# Designing a minibinder for a DUF2913 family protein

The target is a DUF2913 family protein from Vibrio nigripulchritudo.

Target sequence: MSPRRELSYHQTLSELVCHALLHLLSHVSMRSRFVPTATRNDILVKYLKPRLRDPALSSVKKDIKSMIATGRHSTGNLERKLYAIQDLAAKAVARPMDKLCSVLEHLQQHNGIDSQVFSQGKLPKPNVVYLMESDIETTVASFVSGSSPIPLLVTPSSVNAVTSSLEKLGGVSVKMKGPLPQYELERLDLHL

Starting binder sequence: MASLSELDEEILSKAERVRNSLRSNRDLKRAFKRAISRLVDEYEDLLSDEAIEEVARIIEEMER

Predicted structure:
Amino acid sequence: MSPRRELSYHQTLSELVCHALLHLLSHVSMRSRFVPTATRNDILVKYLKPRLRDPALSSVKKDIKSMIATGRHSTGNLERKLYAIQDLAAKAVARPMDKLCSVLEHLQQHNGIDSQVFSQGKLPKPNVVYLMESDIETTVASFVSGSSPIPLLVTPSSVNAVTSSLEKLGGVSVKMKGPLPQYELERLDLHL
Amino acid sequence: MASLSELDEEILSKAERVRNSLRSNRDLKRAFKRAISRLVDEYEDLLSDEAIEEVARIIEEMER
């Protein structure tokens, strides 16, 4: 059993719960001042039922069935159940943005390795980690750890310093993805 | 006296993290700030007015 497999289950559950709650809030914020619990349950059940057929959610299919059962119970409060799951999942899976910021702070504090936004017009510097702005945006928009790695772009001379530093930090892993010769950079994939 | 929702708290936490982190890197901090602003815009209808105002205040502090 690998830590990555267990994290994937918790990530999948957290993402599902987050999206279901956002779906609910989008419906209730646009309707009336008050939406009773039974109506909130129905909105959530209608969101969850199609997800029983989603292959990407197979690992949480049993959880989806349990959520639907709660929302169909005459005294159930599915919204409250989802918030409780979200709170527990947040304690189990650190937010991607917080993990990224911690990684960048560690590199700076312990190794003097700076971080910058990648820019095609500029010659890359050693001891700097470059991030694509689009990857920053995706990471900030994520409420739970995603399955997609975050590309870190570094000069070839900086690869060993960055990989060694991240191995010491722990709780993350780094995979070498190879050179980007026209930018004089190497791609490292950070897995949070 | 509306309490902050989980979504309010999550987005506020992201804004506060950017303000408190990356202090030596204006360009990186600016990219994170733009990403936070886009996130607030995406969820504007779901966020409380209090959370939107507080994020705006945090972003303004970062521009000093």

Every structure and binding outcome described here is a computed prediction, not a measurement.

## The helix faces and their connecting loop

What does I11T/L28S/F32Y do to the binder's affinity? It lowers predicted affinity sharply, leaving no reliable bound model. Ile11 grazes target Phe143, Leu28 rests on target Ser115, and Phe32 sits against target Met97, Ile136 and Val140. Each edit adds a hydroxyl to a nonpolar position, which may be costly where water is excluded, though their effects cannot be separated. The starting sequence remains the working design, the best so far, on which each step builds.

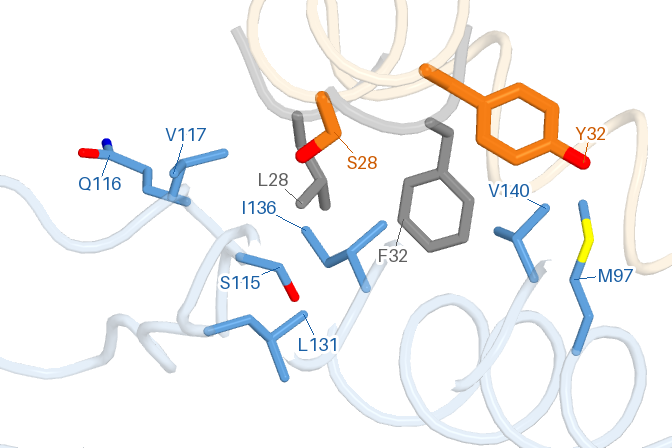
F32Y and L28S overlaid on the earlier pose, with old side chains gray, new ones orange, and target residues including Met97, Ser115 and Val140 blue. Throughout, dashed lines are the polar contacts of just the one model drawn; some don't hold up in repeat predictions, and the text doesn't count them.

Should we worry that N25S/I36W might wreck binding? Yes, binding is predicted to worsen greatly, with no convincing placement. Loop residue Asn25 hydrogen-bonds to the backbone of target Ser115, and Ile36 in helix 2 leans on target Val140. Serine may be too short for that bond, or tryptophan too bulky for its space. Both are dropped.

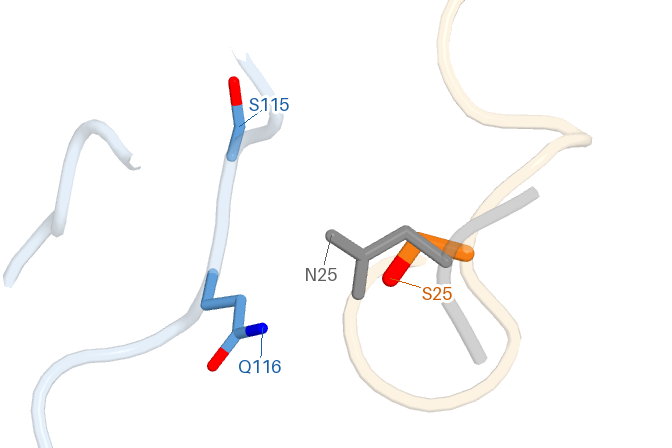
N25S overlaid on the earlier pose, near target Ser115 and Gln116.

Suppose L7E/R38Y were introduced: what would happen to binding? It would probably weaken drastically, as the model finds no dependable pose. Leu7 in helix 1 lies against target Phe143, while Arg38 in helix 2 forms a salt bridge with target Glu137. The pair adds a charge beside an aromatic ring and removes a complementary one, and either could hurt. Neither is kept.

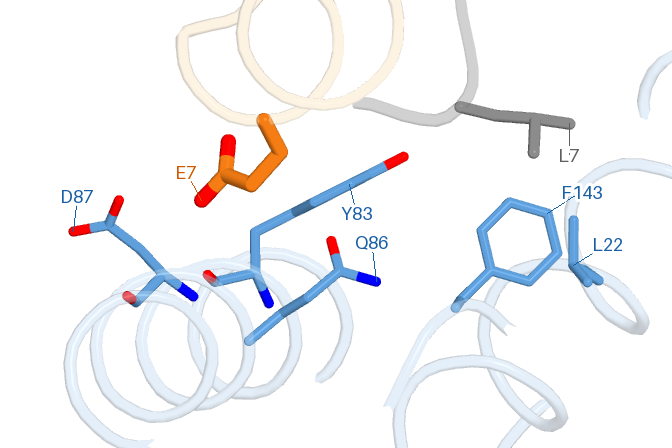
L7E overlaid on the earlier pose, with target Leu22, Tyr83 and Phe143.

How does D8E/E10A/L39A change affinity? Predicted affinity falls steeply, and the bound arrangement becomes uncertain. Asp8 has no lasting contact, but Glu10 pairs with target Arg95 and touches target Phe143, and Leu39 covers target Val140 and Ala141. Alanine offers neither charge nor reach, so the two truncations are the likelier causes. The working design stands.

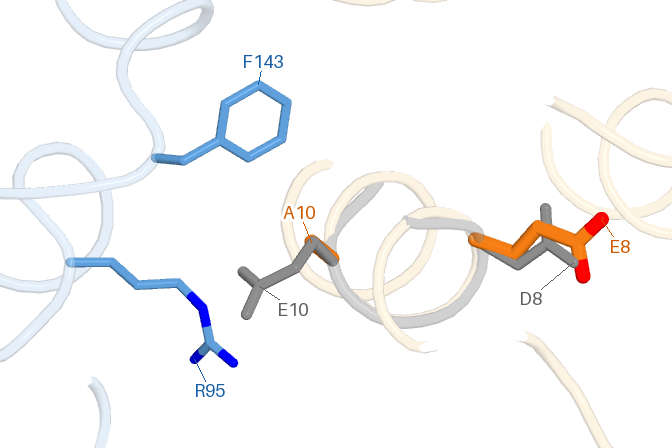
E10A and D8E overlaid on the earlier pose, with target Arg95 and Phe143.

## The N-terminus and the charged contacts

Is there reason to fear A2L/S5E? No, it should enhance binding. Neither original residue holds a steady contact. Leu2, near the binder's N-terminus, now nestles against target Leu22 and makes backbone hydrogen bonds with target Tyr83 and Gln86. Glu5 stays free, and binder Ile36 loses its hold on target Val140. The added nonpolar contact plausibly helps, although leucine is not tested alone. Both edits enter the working design.

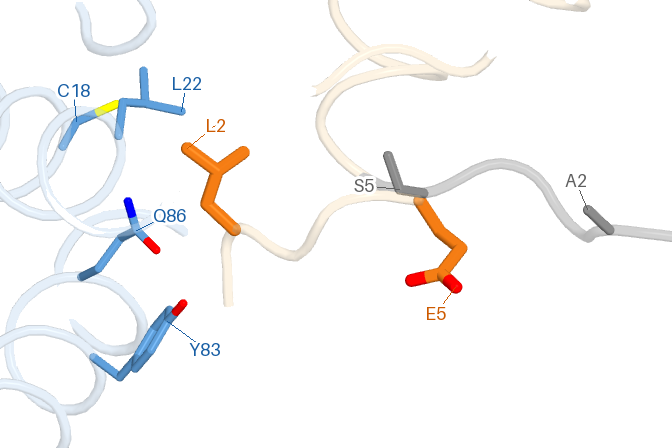
A2L and S5E near target Leu22, Tyr83 and Gln86, with the old binder overlaid on the new pose.

What if the binder carried R17H/L22R/F32T? Binding would probably become much weaker, with no trustworthy pose. Arg17 in helix 1 lies along target Met97, Asp98 and Cys101, hydrogen-bonds to target Ser102 and pairs with target Glu105. Histidine is shorter and mostly neutral. Meanwhile, binder Leu22 gains a charge beside target Leu104, and Phe32 loses its ring. Any of these could explain the drop, and all are discarded.

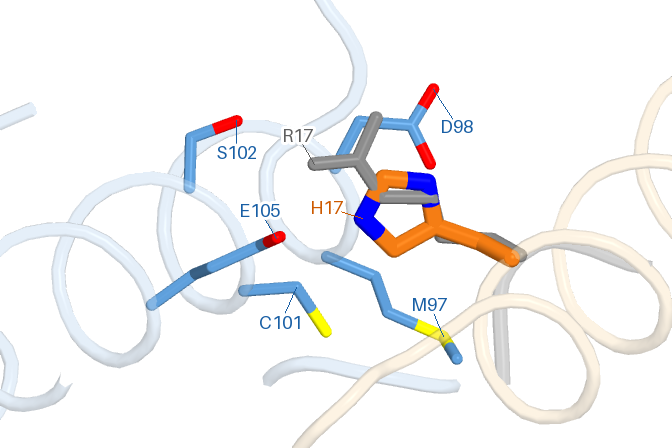
R17H with target Met97, Asp98, Cys101, Ser102 and Glu105.

What does R34N/I36P/R38M do to affinity? It cuts predicted affinity severely, and no clear complex emerges. Arg34 and Arg38 form salt bridges with target Glu133 and Glu137, which neutral replacements cannot do. Ile36 only brushes the target, but proline there could distort helix 2. Lost charge and disturbed folding are both plausible, and the edits are set aside.

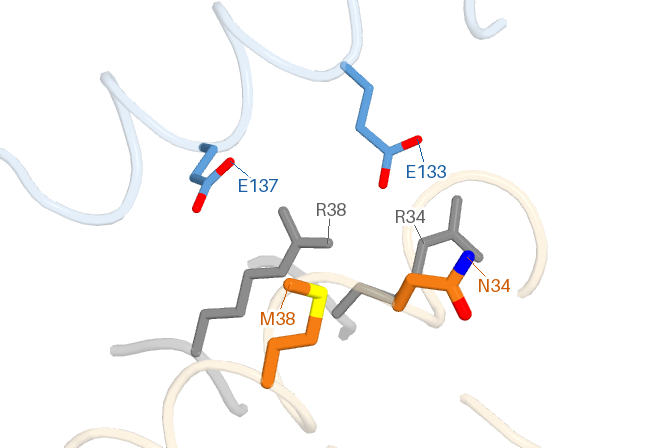
R38M and R34N overlaid on the earlier pose, facing target Glu133 and Glu137.

## The edges of the interface

Could L12I/L46Q spoil binding? No, binding is expected to strengthen. Position 12 has no steady contact before or after, and position 46 in helix 2 gives up its packing on target Leu25 and Ser26. Elsewhere, Arg17 gains a salt bridge with target Asp98, Phe32 reaches target Leu100 and Ile36 regains target Val140, while a few other contacts fade. The edited residues' own contacts do not explain the gain. Both edits are carried forward.

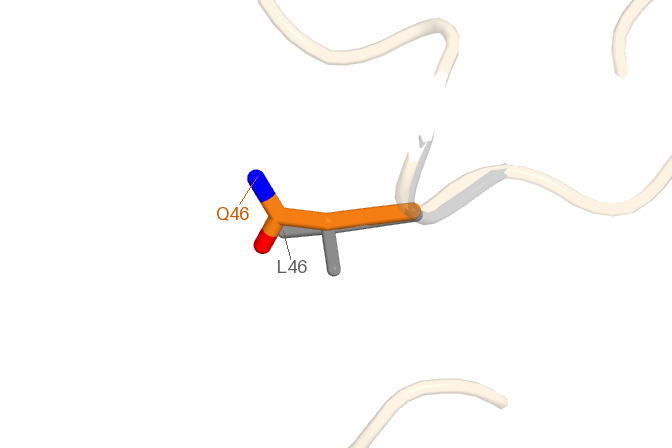
L46Q with the old binder overlaid on the new pose and no target residue near enough to draw.

Imagine introducing N20Q/Y43D: how would binding respond? It would probably weaken a great deal, with no credible pose. Asn20 has no regular partner, whereas Tyr43 in helix 2 rests on target Phe143. Exchanging that ring for a small, charged aspartate seems the more damaging edit. Neither is retained.

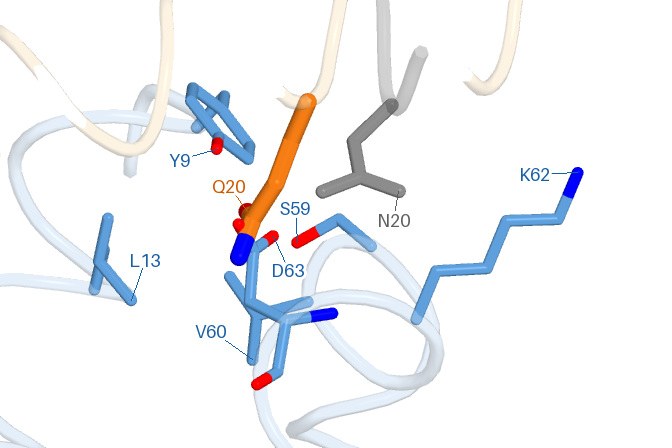
N20Q overlaid on the earlier pose, with target Tyr9, Val60 and Lys62.

Where does N25K/E54I leave affinity? Far lower, by prediction. Lys25 trades asparagine's hydrogen bond to the target Ser115 backbone for one to target Gln108 and a salt bridge with target Asp114. Position 54 in helix 3 stays out of contact. The binder shifts, and its Leu22 and Phe32 lose target Leu104 and Leu100, respectively. New polar bonds may not repay lost packing, and the pair is rejected.

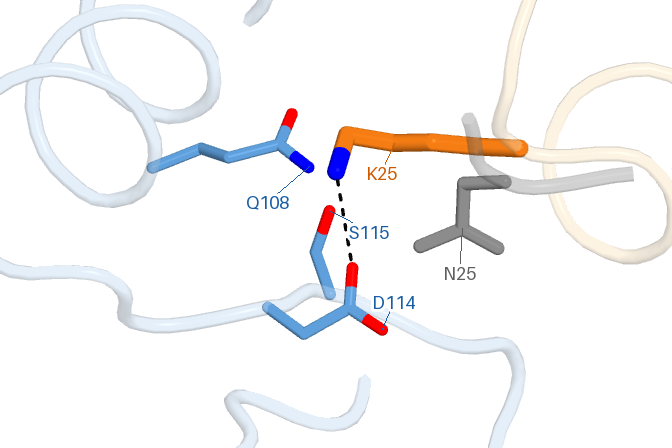
N25K with target Gln108, Asp114 and Ser115, the old binder overlaid on the new pose.

Should L7W/N20Y/F32Y worry us? Yes, binding is predicted to suffer badly. Trp7 still touches target Phe143, and Tyr20 finds no partner. Tyr32 keeps most of phenylalanine's neighbors but loses target Leu100. As the binder moves, Val18 leaves target Met97 and Arg17 loses its bridge to target Glu105. This is the second large drop involving F32Y, suggesting that a hydroxyl suits this patch poorly, though other edits accompany it both times. None is adopted.

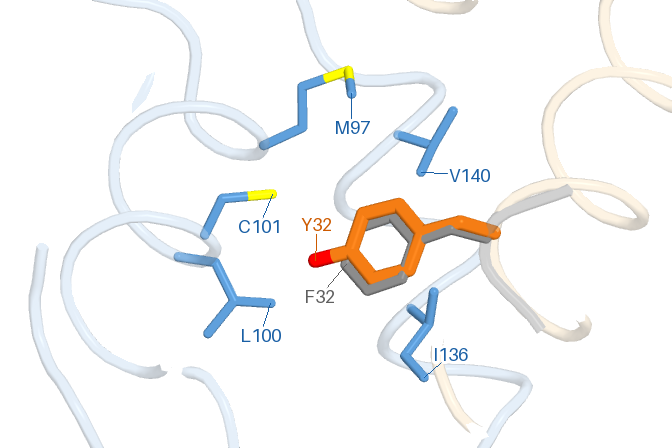
F32Y among target Met97, Leu100, Cys101, Ile136 and Val140, with the old binder overlaid on the new pose.

Suppose we made E5V/R23Q/D27N: what would follow? Probably little change in binding. Positions 5 and 23 remain without steady partners. Asp27 in helix 2 only skims target Val117, whereas Asn27 packs against it and hydrogen-bonds to its backbone, as an amide readily can. Phe32 loses target Leu100, however, perhaps offsetting that gain. The working design stays as it is.

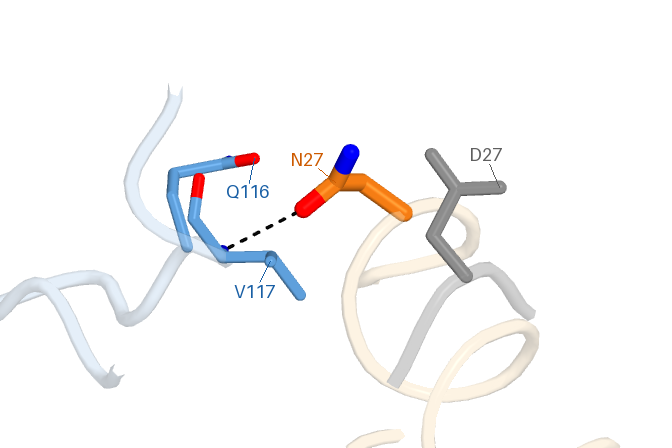
D27N beside target Gln116 and Val117.

What effect does E10D/R19A/R23D have on affinity? It leaves predicted affinity about the same. Asp10 preserves both the salt bridge to target Arg95 and the contact with target Phe143, suggesting that a shorter acid suffices. Previously unengaged, position 19 now grazes target Lys62, and position 23 forms a salt bridge with it. These additions bring no clear net benefit, so the edits are not kept.

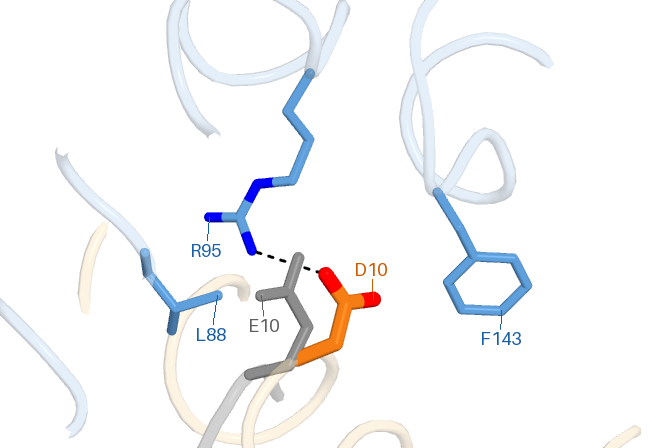
E10D with target Leu88, Arg95 and Phe143.

## Around target Val140 and Met97

Might N20F/A35G harm binding? Yes, predicted binding deteriorates greatly. Phe20, like the asparagine it replaces, makes no steady contact. Ala35 in helix 2 fits against target Glu137 and Val140, which glycine hardly reaches. Losing that methyl group may loosen both the interface and the helix, though an exposed phenylalanine could also contribute. Both edits are dropped.

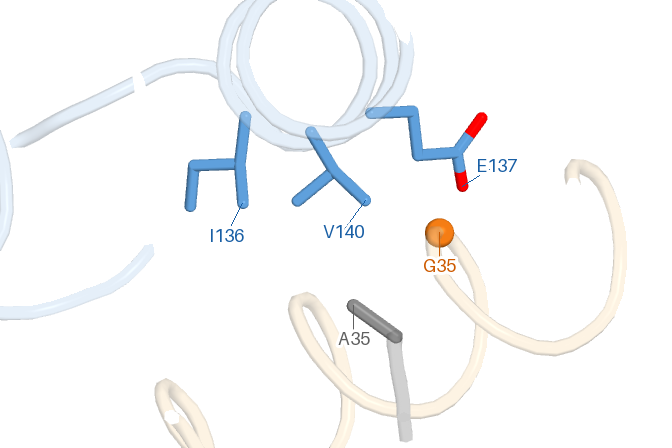
A35G facing target Ile136, Glu137 and Val140.

If L7D/R17N were introduced, what would become of binding? It would probably weaken severely, leaving the binder without a reliable placement. Aspartate puts a negative charge where Leu7 meets target Phe143, as glutamate did earlier. Asparagine lacks the length and charge with which Arg17 bridges target Asp98 and Glu105. Either loss could matter, and the working design is unchanged.

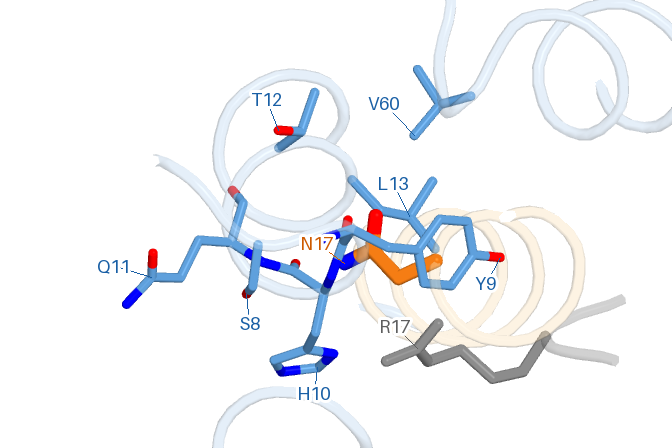
R17N overlaid on the earlier pose, with target Tyr9, His10 and Val60.

What does R17I/A31V do to affinity? It lowers predicted affinity, though less drastically than the previous step. Ile17 packs on target Met97, Asp98 and Cys101 but cannot make arginine's salt bridges or hydrogen bond. Val31 in helix 2 adds target Val117 and Ile136 to alanine's contact with target Glu133. The pose moves, and Ser21 loses its hydrogen bond to target Glu105. Extra packing apparently cannot replace the polar network, so neither edit stays.

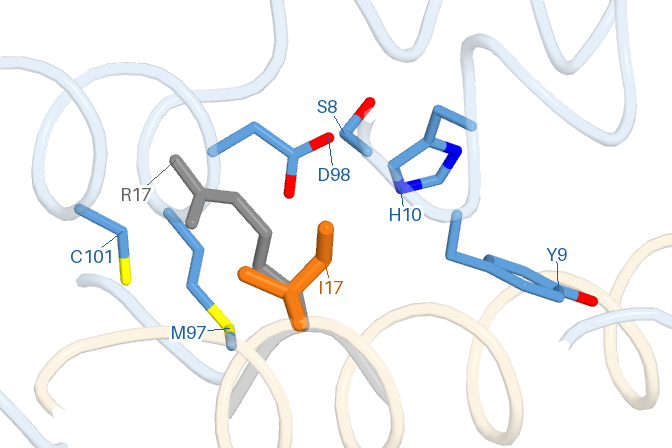
R17I near target Met97, Asp98 and Cys101, with the old binder overlaid on the new pose.

Is K14I/L22F/K29M cause for concern? No, it should improve binding. Ile14 in helix 1 retains lysine's packing on target Met97 and Phe143, while giving up target Arg95 and hydrogen bonds to the target backbone at Val140 and Ser142. Phe22 keeps target Leu104 and also reaches Met97, while position 29 remains unengaged. The binder shifts, bringing its Leu2 and Leu7 onto target Val144. Fuller nonpolar cover of Met97 may explain the gain, but no edit is isolated. All three are kept.

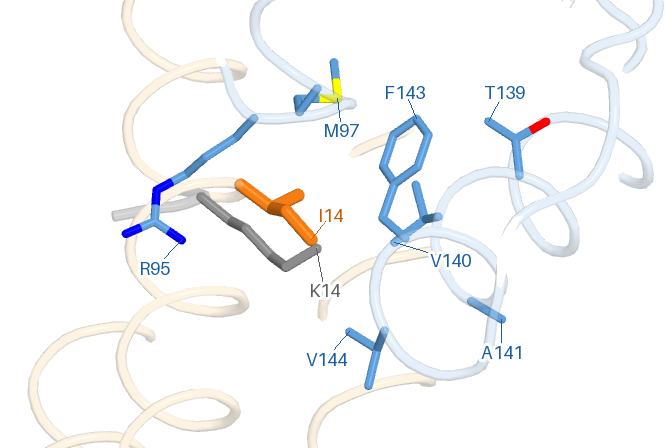
K14I with target Arg95, Met97, Val140, Phe143 and Val144.

## What the target wants

The best design overall carries A2L/S5E/L12I/K14I/L22F/K29M/L46Q. It is predicted to bind far better than the starting binder, with a confidently modelled interface.

Final binder sequence: MLSLEELDEEIISIAERVRNSFRSNRDLMRAFKRAISRLVDEYEDQLSDEAIEEVARIIEEMER

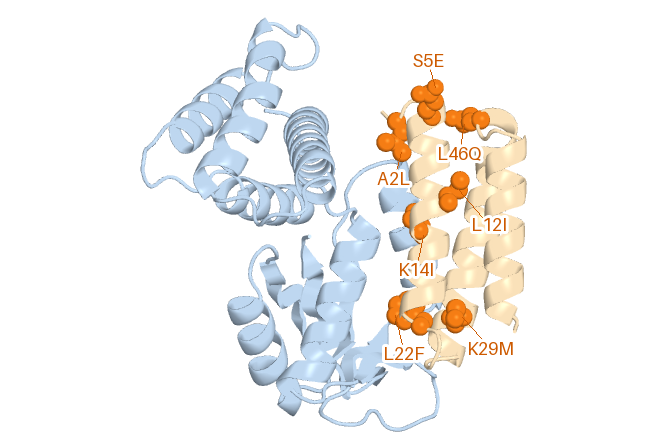
The final complex, with the target pale blue, the binder pale orange and side chains that differ from the start as orange spheres.

The predictions favor a nonpolar center. Binder Ile14, Val18, Phe22 and Phe32 surround target Met97, with Phe32 also reaching target Leu100, Ile136 and Val140. Binder Leu2, Leu7, Ile11, Leu39 and Tyr43 gather on target Val144, and the small Ala35 fits against target Val140.

Around that center, they favor complementary polar groups: an acid at binder position 10 for target Arg95, arginines at 17, 34 and 38 for target Asp98, Glu133 and Glu137, and asparagine at 25 for the target Ser115 backbone.

They disfavor variants with acids at binder positions 7 or 43, hydroxyls at 32, glycine or proline in helix 2, or replacements for those three arginines. Because edits always come in groups, these warnings apply most firmly to the combinations tried. Extra polar bonds at the rim bring no predicted gain here, so preserving the central packing and its flanking salt bridges comes first.